# Mutational analysis of a minibinder against a bacterial isochorismatase-like protein

The target is a bacterial isochorismatase-like domain-containing protein.

Target sequence: MDSKKELSALIIIDMQRGFLEQGYPLYCGNEARRVIAPIRKLIERELKAGSGLFFTTDLHDPDDKEFEIFPAHCIRGSVEAQIIPELVGYTAAGIVIEKQRYSAFFATDLEEHLTDLKPQKLILCGVCTDICVLHTAADARNRDYPIEIFTDCVASFDQDAHRFALRHMKKILGVRISEKEKL

Starting minibinder sequence: GDDDDGDDDSEEKREARAELKQALVNIAALTAEYERLKAAPGDPKRREEVRKELSRALKYARGLYAKL

The two are predicted to dock like this:
Amino acid sequence: MDSKKELSALIIIDMQRGFLEQGYPLYCGNEARRVIAPIRKLIERELKAGSGLFFTTDLHDPDDKEFEIFPAHCIRGSVEAQIIPELVGYTAAGIVIEKQRYSAFFATDLEEHLTDLKPQKLILCGVCTDICVLHTAADARNRDYPIEIFTDCVASFDQDAHRFALRHMKKILGVRISEKEKL
Amino acid sequence: GDDDDGDDDSEEKREARAELKQALVNIAALTAEYERLKAAPGDPKRREEVRKELSRALKYARGLYAKL
Repeated sequence: MDSKKELSALIIIDMQRGFLEQGYPLYCGNEARRVIAPIRKLIERELKAGSGLFFTTDLHDPDDKEFEIFPAHCIRGSVEAQIIPELVGYTAAGIVIEKQRYSAFFATDLEEHLTDLKPQKLILCGVCTDICVLHTAADARNRDYPIEIFTDCVASFDQDAHRFALRHMKKILGVRISEKEKL
Repeated sequence: GDDDDGDDDSEEKREARAELKQALVNIAALTAEYERLKAAPGDPKRREEVRKELSRALKYARGLYAKL
């Protein structure tokens, strides 16, 4: 094994039709769709580098208590729950993590997979910056993983919450916040 | 010197693509088995064995991607 290779785990969070395609109750808007192309490029970069790929899906049963605060969404077996067509082909080279809550670590097998991969850092991307991305970053911080986020690869339907979440992750969780080379 | 920069579809790349196709079929089968074992009460030793097989298959596939 090449011990000098810096392996990452790229965690692509909730890039599902229900959040990225018009017509669903929690559609994040046209602004969120702008992250799709940068995320594709990030996936291809990390795949070439030998990094692990992890796709999380928000996936609920119909009686989920989360629907006390959100409209019903991403129910198991629905079209809404599917990973978007622009990214679904990449799932063949990675692991799909089904989750019922915000953090990709909560009640999932993500940590077992990361223990095998032994990544030197986690790269988080996807939606929403202030919800599943933030909560996953917090759980990753609690496990002492170094974390990087590219600002053009995360989005929310609330721009103020998005900006707050990025500042909070940088200052409190020690996340490296990077601009993709688009100046 | 021999100028070998013009053929991106070399025999080695064709072999890597063929192996990758087969690896992805194996990954899909292991993924389905792992999901079945997670959903049902059963054999945690077998579940862990399949999870580790899946990790190795994914590592193999990542190595093939590097050749393309």

All structures and effects on binding described here are computed rather than measured, and reflect how a structure prediction model judges the interface.

## Contacts along the two helices

Round 1 mutates the binder's Tyr65 to Ile, near the end of helix 2, where the aromatic side chain rests against Leu47 and Ala93 of the target. Predicted affinity decreases sharply, and the starting design remains the current lead. The variant cannot be placed on the target with confidence. Isoleucine is hydrophobic but shorter than tyrosine, so it may fail to span the same patch, a loss that this particular sequence appears unable to absorb.

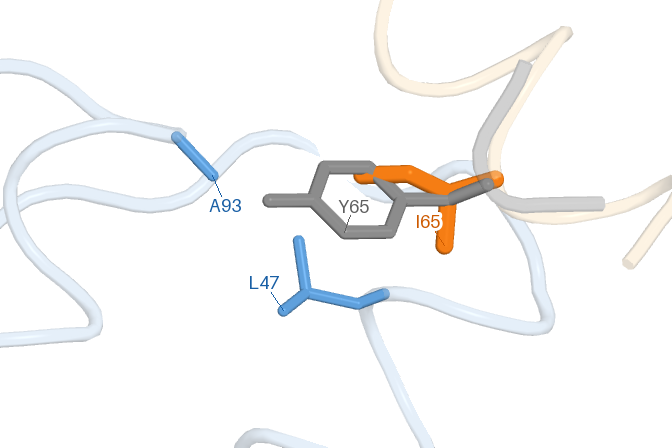
Tyr65 to Ile, with the old side chain in gray, the new one in orange and target residues Leu47 and Ala93 in blue. The close-ups each come from a single predicted structure, whose polar contacts are dashed; some don't hold up in repeat predictions, and the text doesn't count them.

Round 2 combines Lys38 to Ala with Ala39 to Lys in binder helix 1. Lys38 forms a salt bridge with the target's Asp109, whereas Ala39 has no persistent partner. The variant underperforms in silico and is set aside. Its binding mode is uncertain. Moving the lysine by one position turns it about 100 degrees around the helix, plausibly away from the carboxylate, although the two mutations are not tested separately.

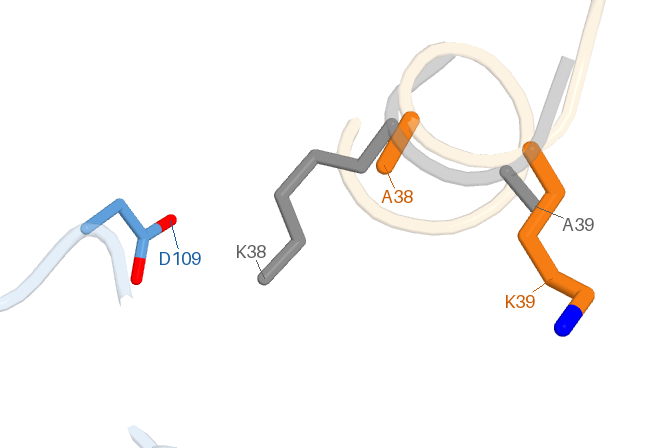
Lys38 to Ala and Ala39 to Lys, superimposed on the earlier design's pose, with target Asp109.

In round 3, Glu35 to Met in helix 1 accompanies Arg62 to His in helix 2. The binder's Glu35 lies near the similarly charged Glu98 of the target, while its Arg62 lies against target Gly50 and Ser51 and hydrogen bonds to the Gly50 backbone. Predicted affinity is much lower, and neither mutation is kept. No reliable complex emerges. Histidine lacks the reach of arginine and may lose hold of the target loop, outweighing any relief of charge repulsion, but the methionine could also be responsible.

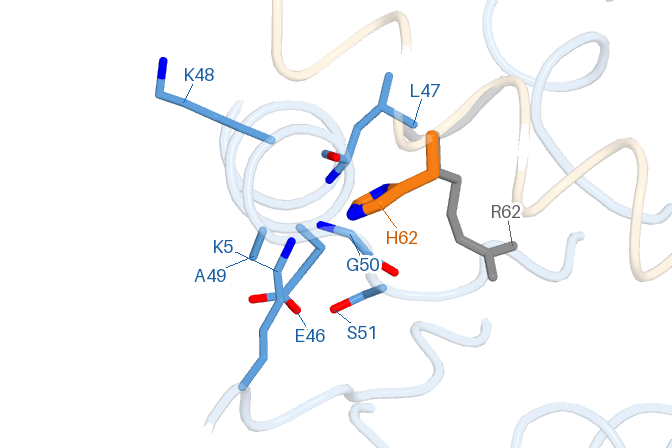
Arg62 to His, overlaid on the earlier design's pose, with target Lys5 and the stretch from Glu46 to Ser51.

Round 4 changes Ser55 to Trp's smaller aromatic counterpart, His, midway along binder helix 2, where the serine hydrogen bonds to target Asp116. Predicted affinity increases, and the Ser55 to His variant becomes the current lead. The histidine hydrogen bonds to target His113 and packs against both His113 and Asp116. Elsewhere, binder Arg62 gains contact with target Gly52, and binder Arg51 loses its hydrogen bond to the backbone of target Glu112. The imidazole ring probably helps by covering more of the target helix while still offering a polar partner.

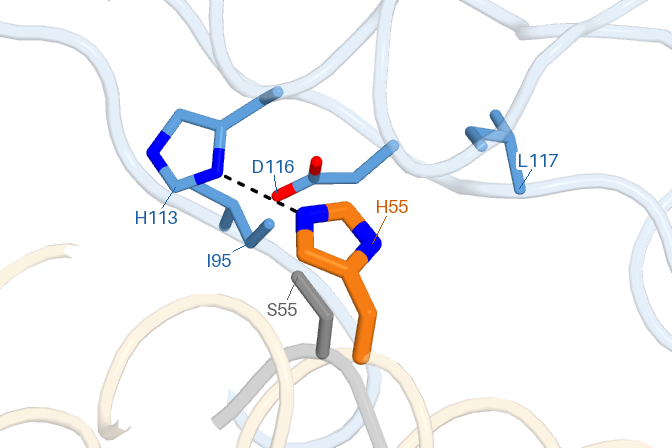
Ser55 to His, with target Ile95, His113, Asp116 and Leu117.

## The acidic helix and the hydrophobic patch

Round 5 mutates Lys52 to Gln in binder helix 2, at a position that only grazes target Asp116. The variant is expected to be a weaker binder than the current lead, so the lysine stays. The glutamine finds no lasting contact, and binder Lys38 no longer packs against target Asp109. A positive charge may be useful beside this acidic helix even when direct contact is marginal, since electrostatic attraction acts at a distance.

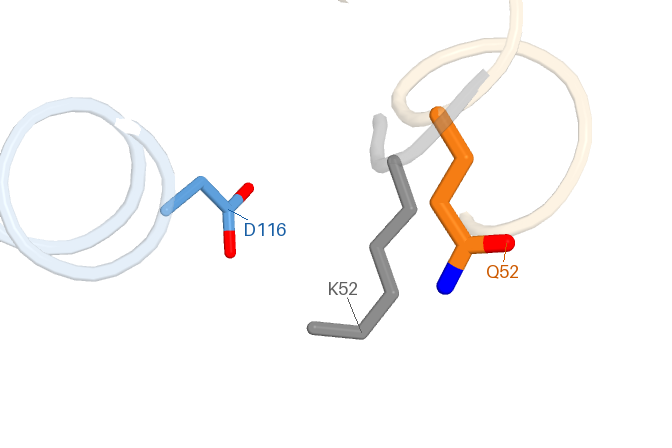
Lys52 to Gln, with target Asp116.

Round 6 pairs Val25 to Ala in binder helix 1 with Tyr65 to Ile. The valine makes no consistent contact with the target, and the tyrosine lies on target Leu47 and Ala93. The pair underperforms in silico by a wide margin and is discarded. As in round 1, the placement of the binder is unreliable. The shared loss of the aromatic ring is the likelier cause, and His55 and Ala25 in the binder are apparently not enough to offset it.

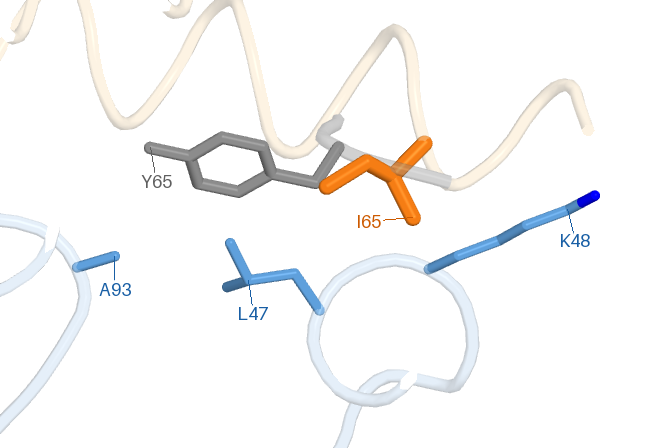
Tyr65 to Ile, with target Leu47, Lys48 and Ala93.

Round 7 tests Lys38 to Asn alone. In the current lead, this helix 1 lysine both packs against target Asp109 and pairs with its charge. Predicted affinity decreases steeply, and the mutation is rejected. The variant has no well-defined position on the target. Asparagine is short and neutral and cannot form the salt bridge. Together with round 2, this suggests a need for a long, positive side chain here; the neighbouring lysine introduced in that round may have softened the loss.

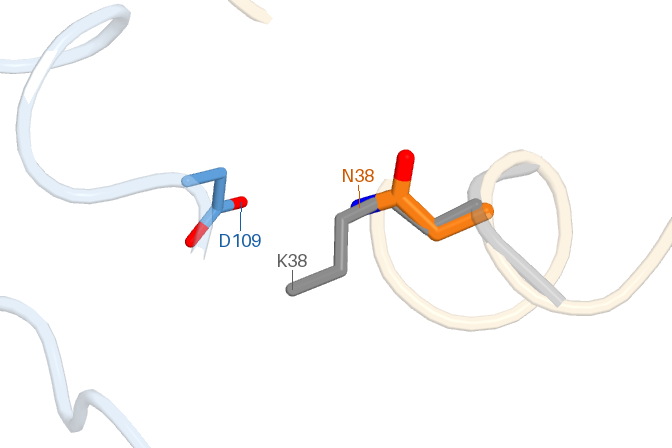
Lys38 to Asn, superimposed on the earlier design's pose, with target Asp109.

Round 8 introduces Arg51 to Asn and Leu58 to Phe in binder helix 2. The arginine lies along target Glu112 and His113 and forms a salt bridge with Asp116, while the leucine sits against target Ala93 and Ile95. Predicted affinity is far lower, leaving the current lead in place. The modelled complex is too uncertain to assign contacts. Removing a charge pair and crowding a close-fitting site with a rigid ring are both plausible causes, and this round cannot distinguish them.

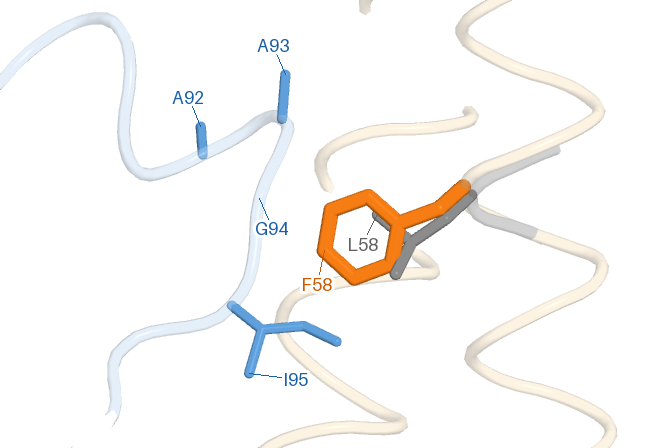
Leu58 to Phe, overlaid on the earlier design's pose, with target Ala92, Ala93, Gly94 and Ile95.

Round 9 combines Ile27 to Val in binder helix 1 with Tyr65 to Ile. Ile27 makes only glancing contact with target Ala92, and the tyrosine covers target Leu47 and Ala93. The variant outperforms the current lead in silico, and both mutations are carried forward alongside His55. The new valine still only brushes target Ala92, the new isoleucine packs against target Leu47 alone, and binder Arg62 gains a hydrogen bond to the backbone of target Ser51.

The mutation shared by rounds 1 and 6 is thus acceptable in a different context. A smaller residue at binder position 27 may let the helices settle in a way that suits Ile65, but the contacts do not establish this, and Val27 is never tested alone. The gain belongs to the pair.

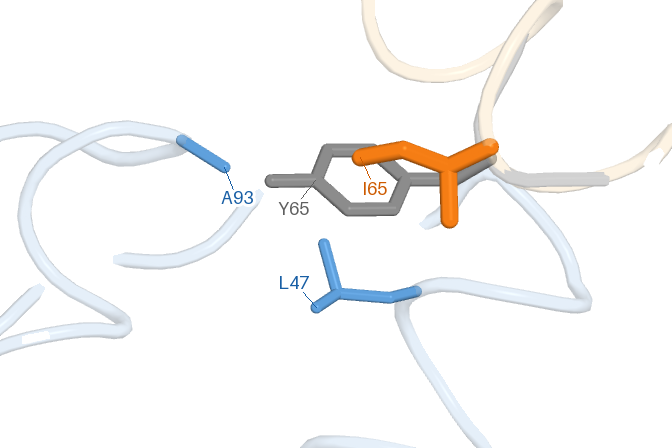
Tyr65 to Ile, with target Leu47 and Ala93.

## The rim of the interface and its surroundings

Round 10 mutates Glu35 to Gln in binder helix 1. The glutamate has no stable contact in the current lead, although it lies near target Glu98 in the starting design. Predicted affinity is higher, and this variant takes over as the current lead. The glutamine lightly touches target Val96, and binder Arg51 gains a salt bridge with target Glu112. Because glutamine keeps the shape of glutamate without its charge, reduced repulsion from an acidic surface is a reasonable explanation. The result also points suspicion toward Arg62 to His in round 3, though methionine need not behave like glutamine.

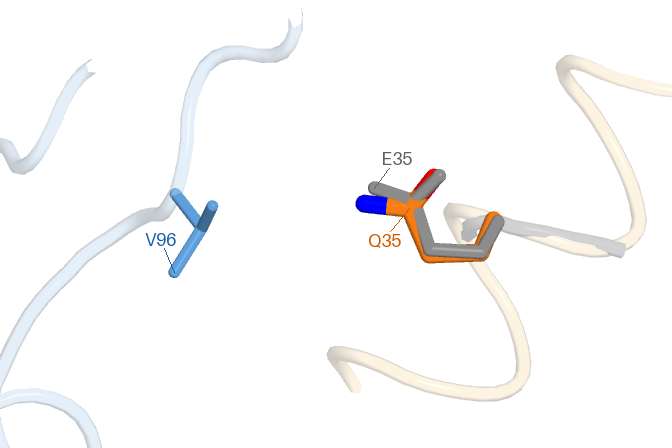
Glu35 to Gln, with target Val96.

Round 11 changes Gln22 to Glu, at a binder helix 1 position that does not engage the target. Predicted affinity is essentially unchanged, and the current lead is retained. The glutamate also lacks a partner, so the added negative charge is probably too remote to matter.

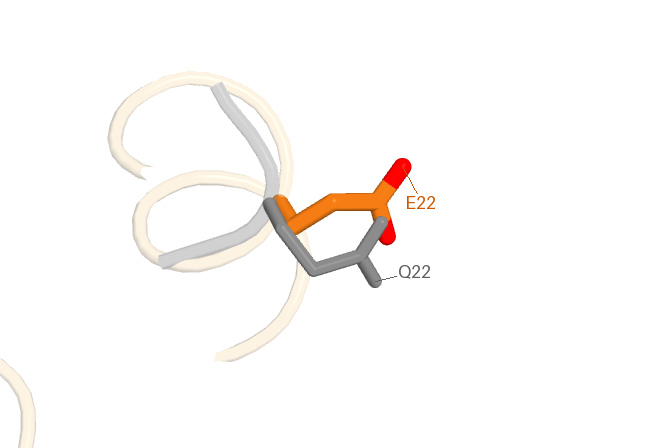
Gln22 to Glu, with no target residue near enough to be drawn.

In round 12, the mutation is Arg47 to Lys in binder helix 2, where the arginine has no regular contact with the target. The variant performs about as well in silico as the current lead and is not adopted. The lysine stays free of the target, but the salt bridge between binder Arg51 and target Glu112 disappears. That bridge therefore seems dispensable and is unlikely to explain the gain in round 10 by itself.

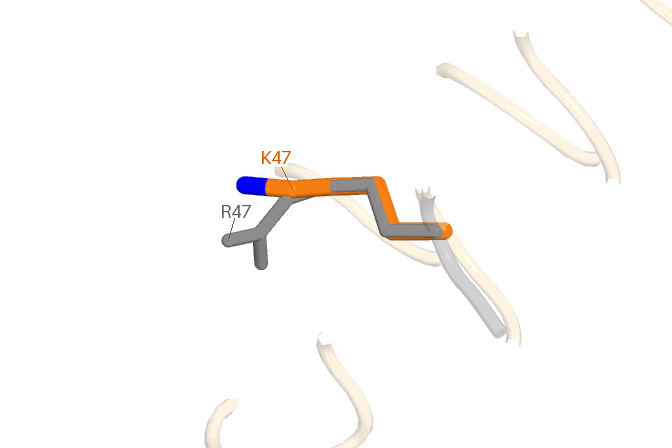
Arg47 to Lys in the binder, with no target residue in range.

Round 13 joins Glu19 to Met in binder helix 1 with Pro41 to Gly in the loop between the helices. Neither original residue holds a contact with the target. Predicted affinity stays about level, and the pair is dropped. The replacements gain no contacts, and binder Leu24 loses its packing against target Ala93, which suggests that this contact is a minor one.

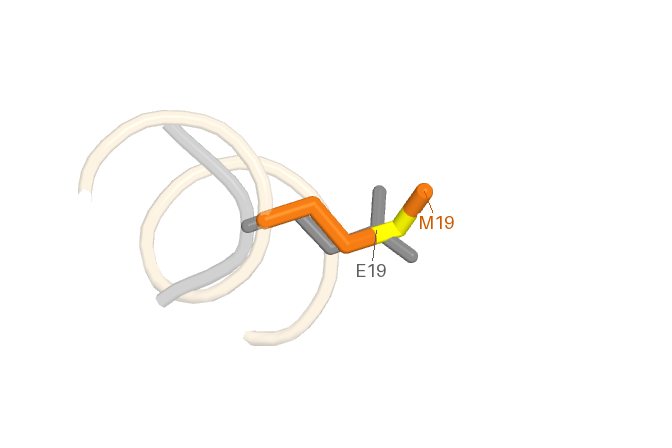
Glu19 to Met, with no target residue close enough to show.

Round 14 reverses a charge with Glu48 to Lys, at a binder helix 2 position without a steady partner. Expected binding is comparable to that of the current lead, which stands. The lysine does not engage the target either. Comparison with binder positions 38 and 52 suggests that the placement of positive charge matters more than its total.

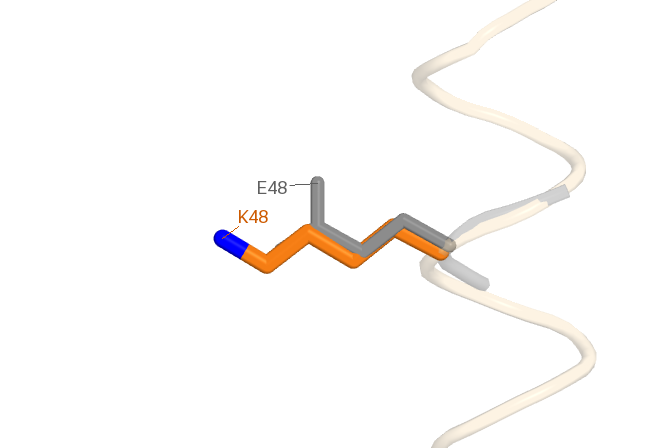
Glu48 to Lys in the binder, with no target residue nearby to draw.

Round 15 mutates Asp9 to Asn at the start of binder helix 1, where the aspartate makes no sustained target contact. Predicted affinity shows no appreciable change, so the aspartate is kept. The asparagine is similarly unengaged. Unlike the acid neutralized in round 10, this one presumably lies too far from the target to be repelled.

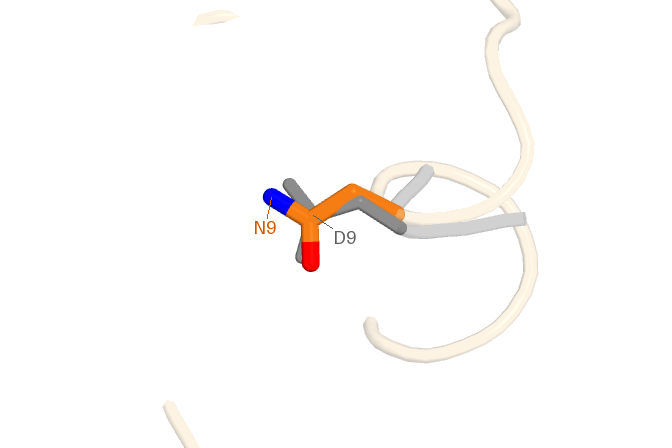
Asp9 to Asn, with no target residue within drawing distance.

Round 16 brings together Glu19 to Met and Arg47 to Lys, one in each binder helix and neither at a site of regular contact. Predicted affinity is again about the same, and the current lead is unchanged. Neither new side chain settles on the target. As in round 12, binder Arg51 loses its salt bridge with target Glu112 at no evident cost.

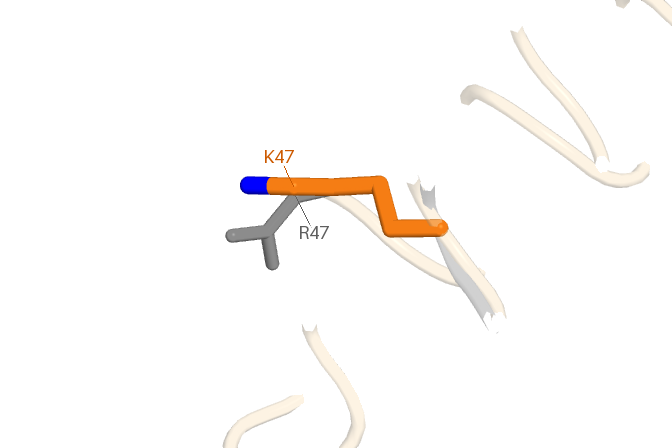
Arg47 to Lys in the binder, with no target residue close enough to appear.

## What the target asks of a binder

The best design is the one from round 10, which carries Ile27 to Val, Glu35 to Gln, Ser55 to His and Tyr65 to Ile. It is expected to be a much stronger binder than the starting design, and its interface is predicted with confidence.

Final sequence: GDDDDGDDDSEEKREARAELKQALVNVAALTAEYQRLKAAPGDPKRREEVRKELHRALKYARGLIAKL

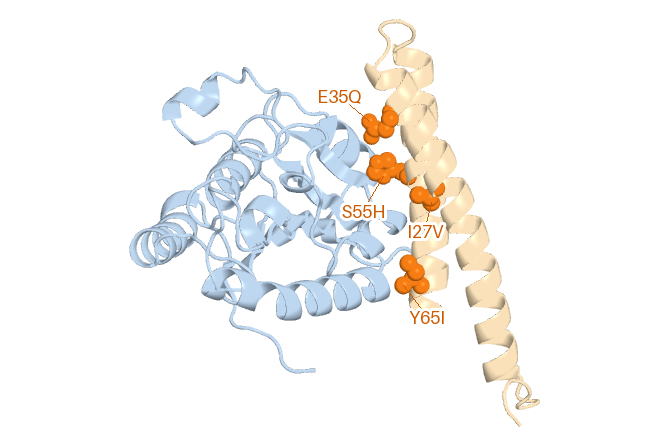
The final complex, with the target in pale blue, the binder in pale orange and the side chains that differ from the start as orange spheres.

The predictions favor long, positive side chains facing the target's acidic helix. Binder Lys38 pairs with target Asp109, and binder Arg51 and Lys52 both pair with target Asp116 in the final model; single mutations support the role of each lysine. Polar rings complete this region, with binder His55 hydrogen bonding to target His113, and binder Tyr34, which is never mutated, to target Asp109. At binder position 35, a neutral amide is preferred to an acid.

On the adjoining hydrophobic surface, the favored design uses aliphatic side chains. Binder Leu24, Leu54 and Leu58 together cover target Ala93 to Ile95, while binder Ile65 and Ala66 meet target Leu47 and Lys48, respectively. Binder Arg62 reaches the backbone of the target loop at Gly50 and Ser51, a site that appears to suit a long hydrogen bond donor.

The predictions argue against neutralizing binder Lys38 or Lys52, and against Ile65 without the accompanying Val27. Shortening binder Arg51 or Arg62 and enlarging Leu58 also look unfavorable, although that evidence comes only from paired mutations. The substitutions tried away from the interface, at binder positions 9, 19, 22, 41, 47 and 48, are tolerated but offer no predicted gain.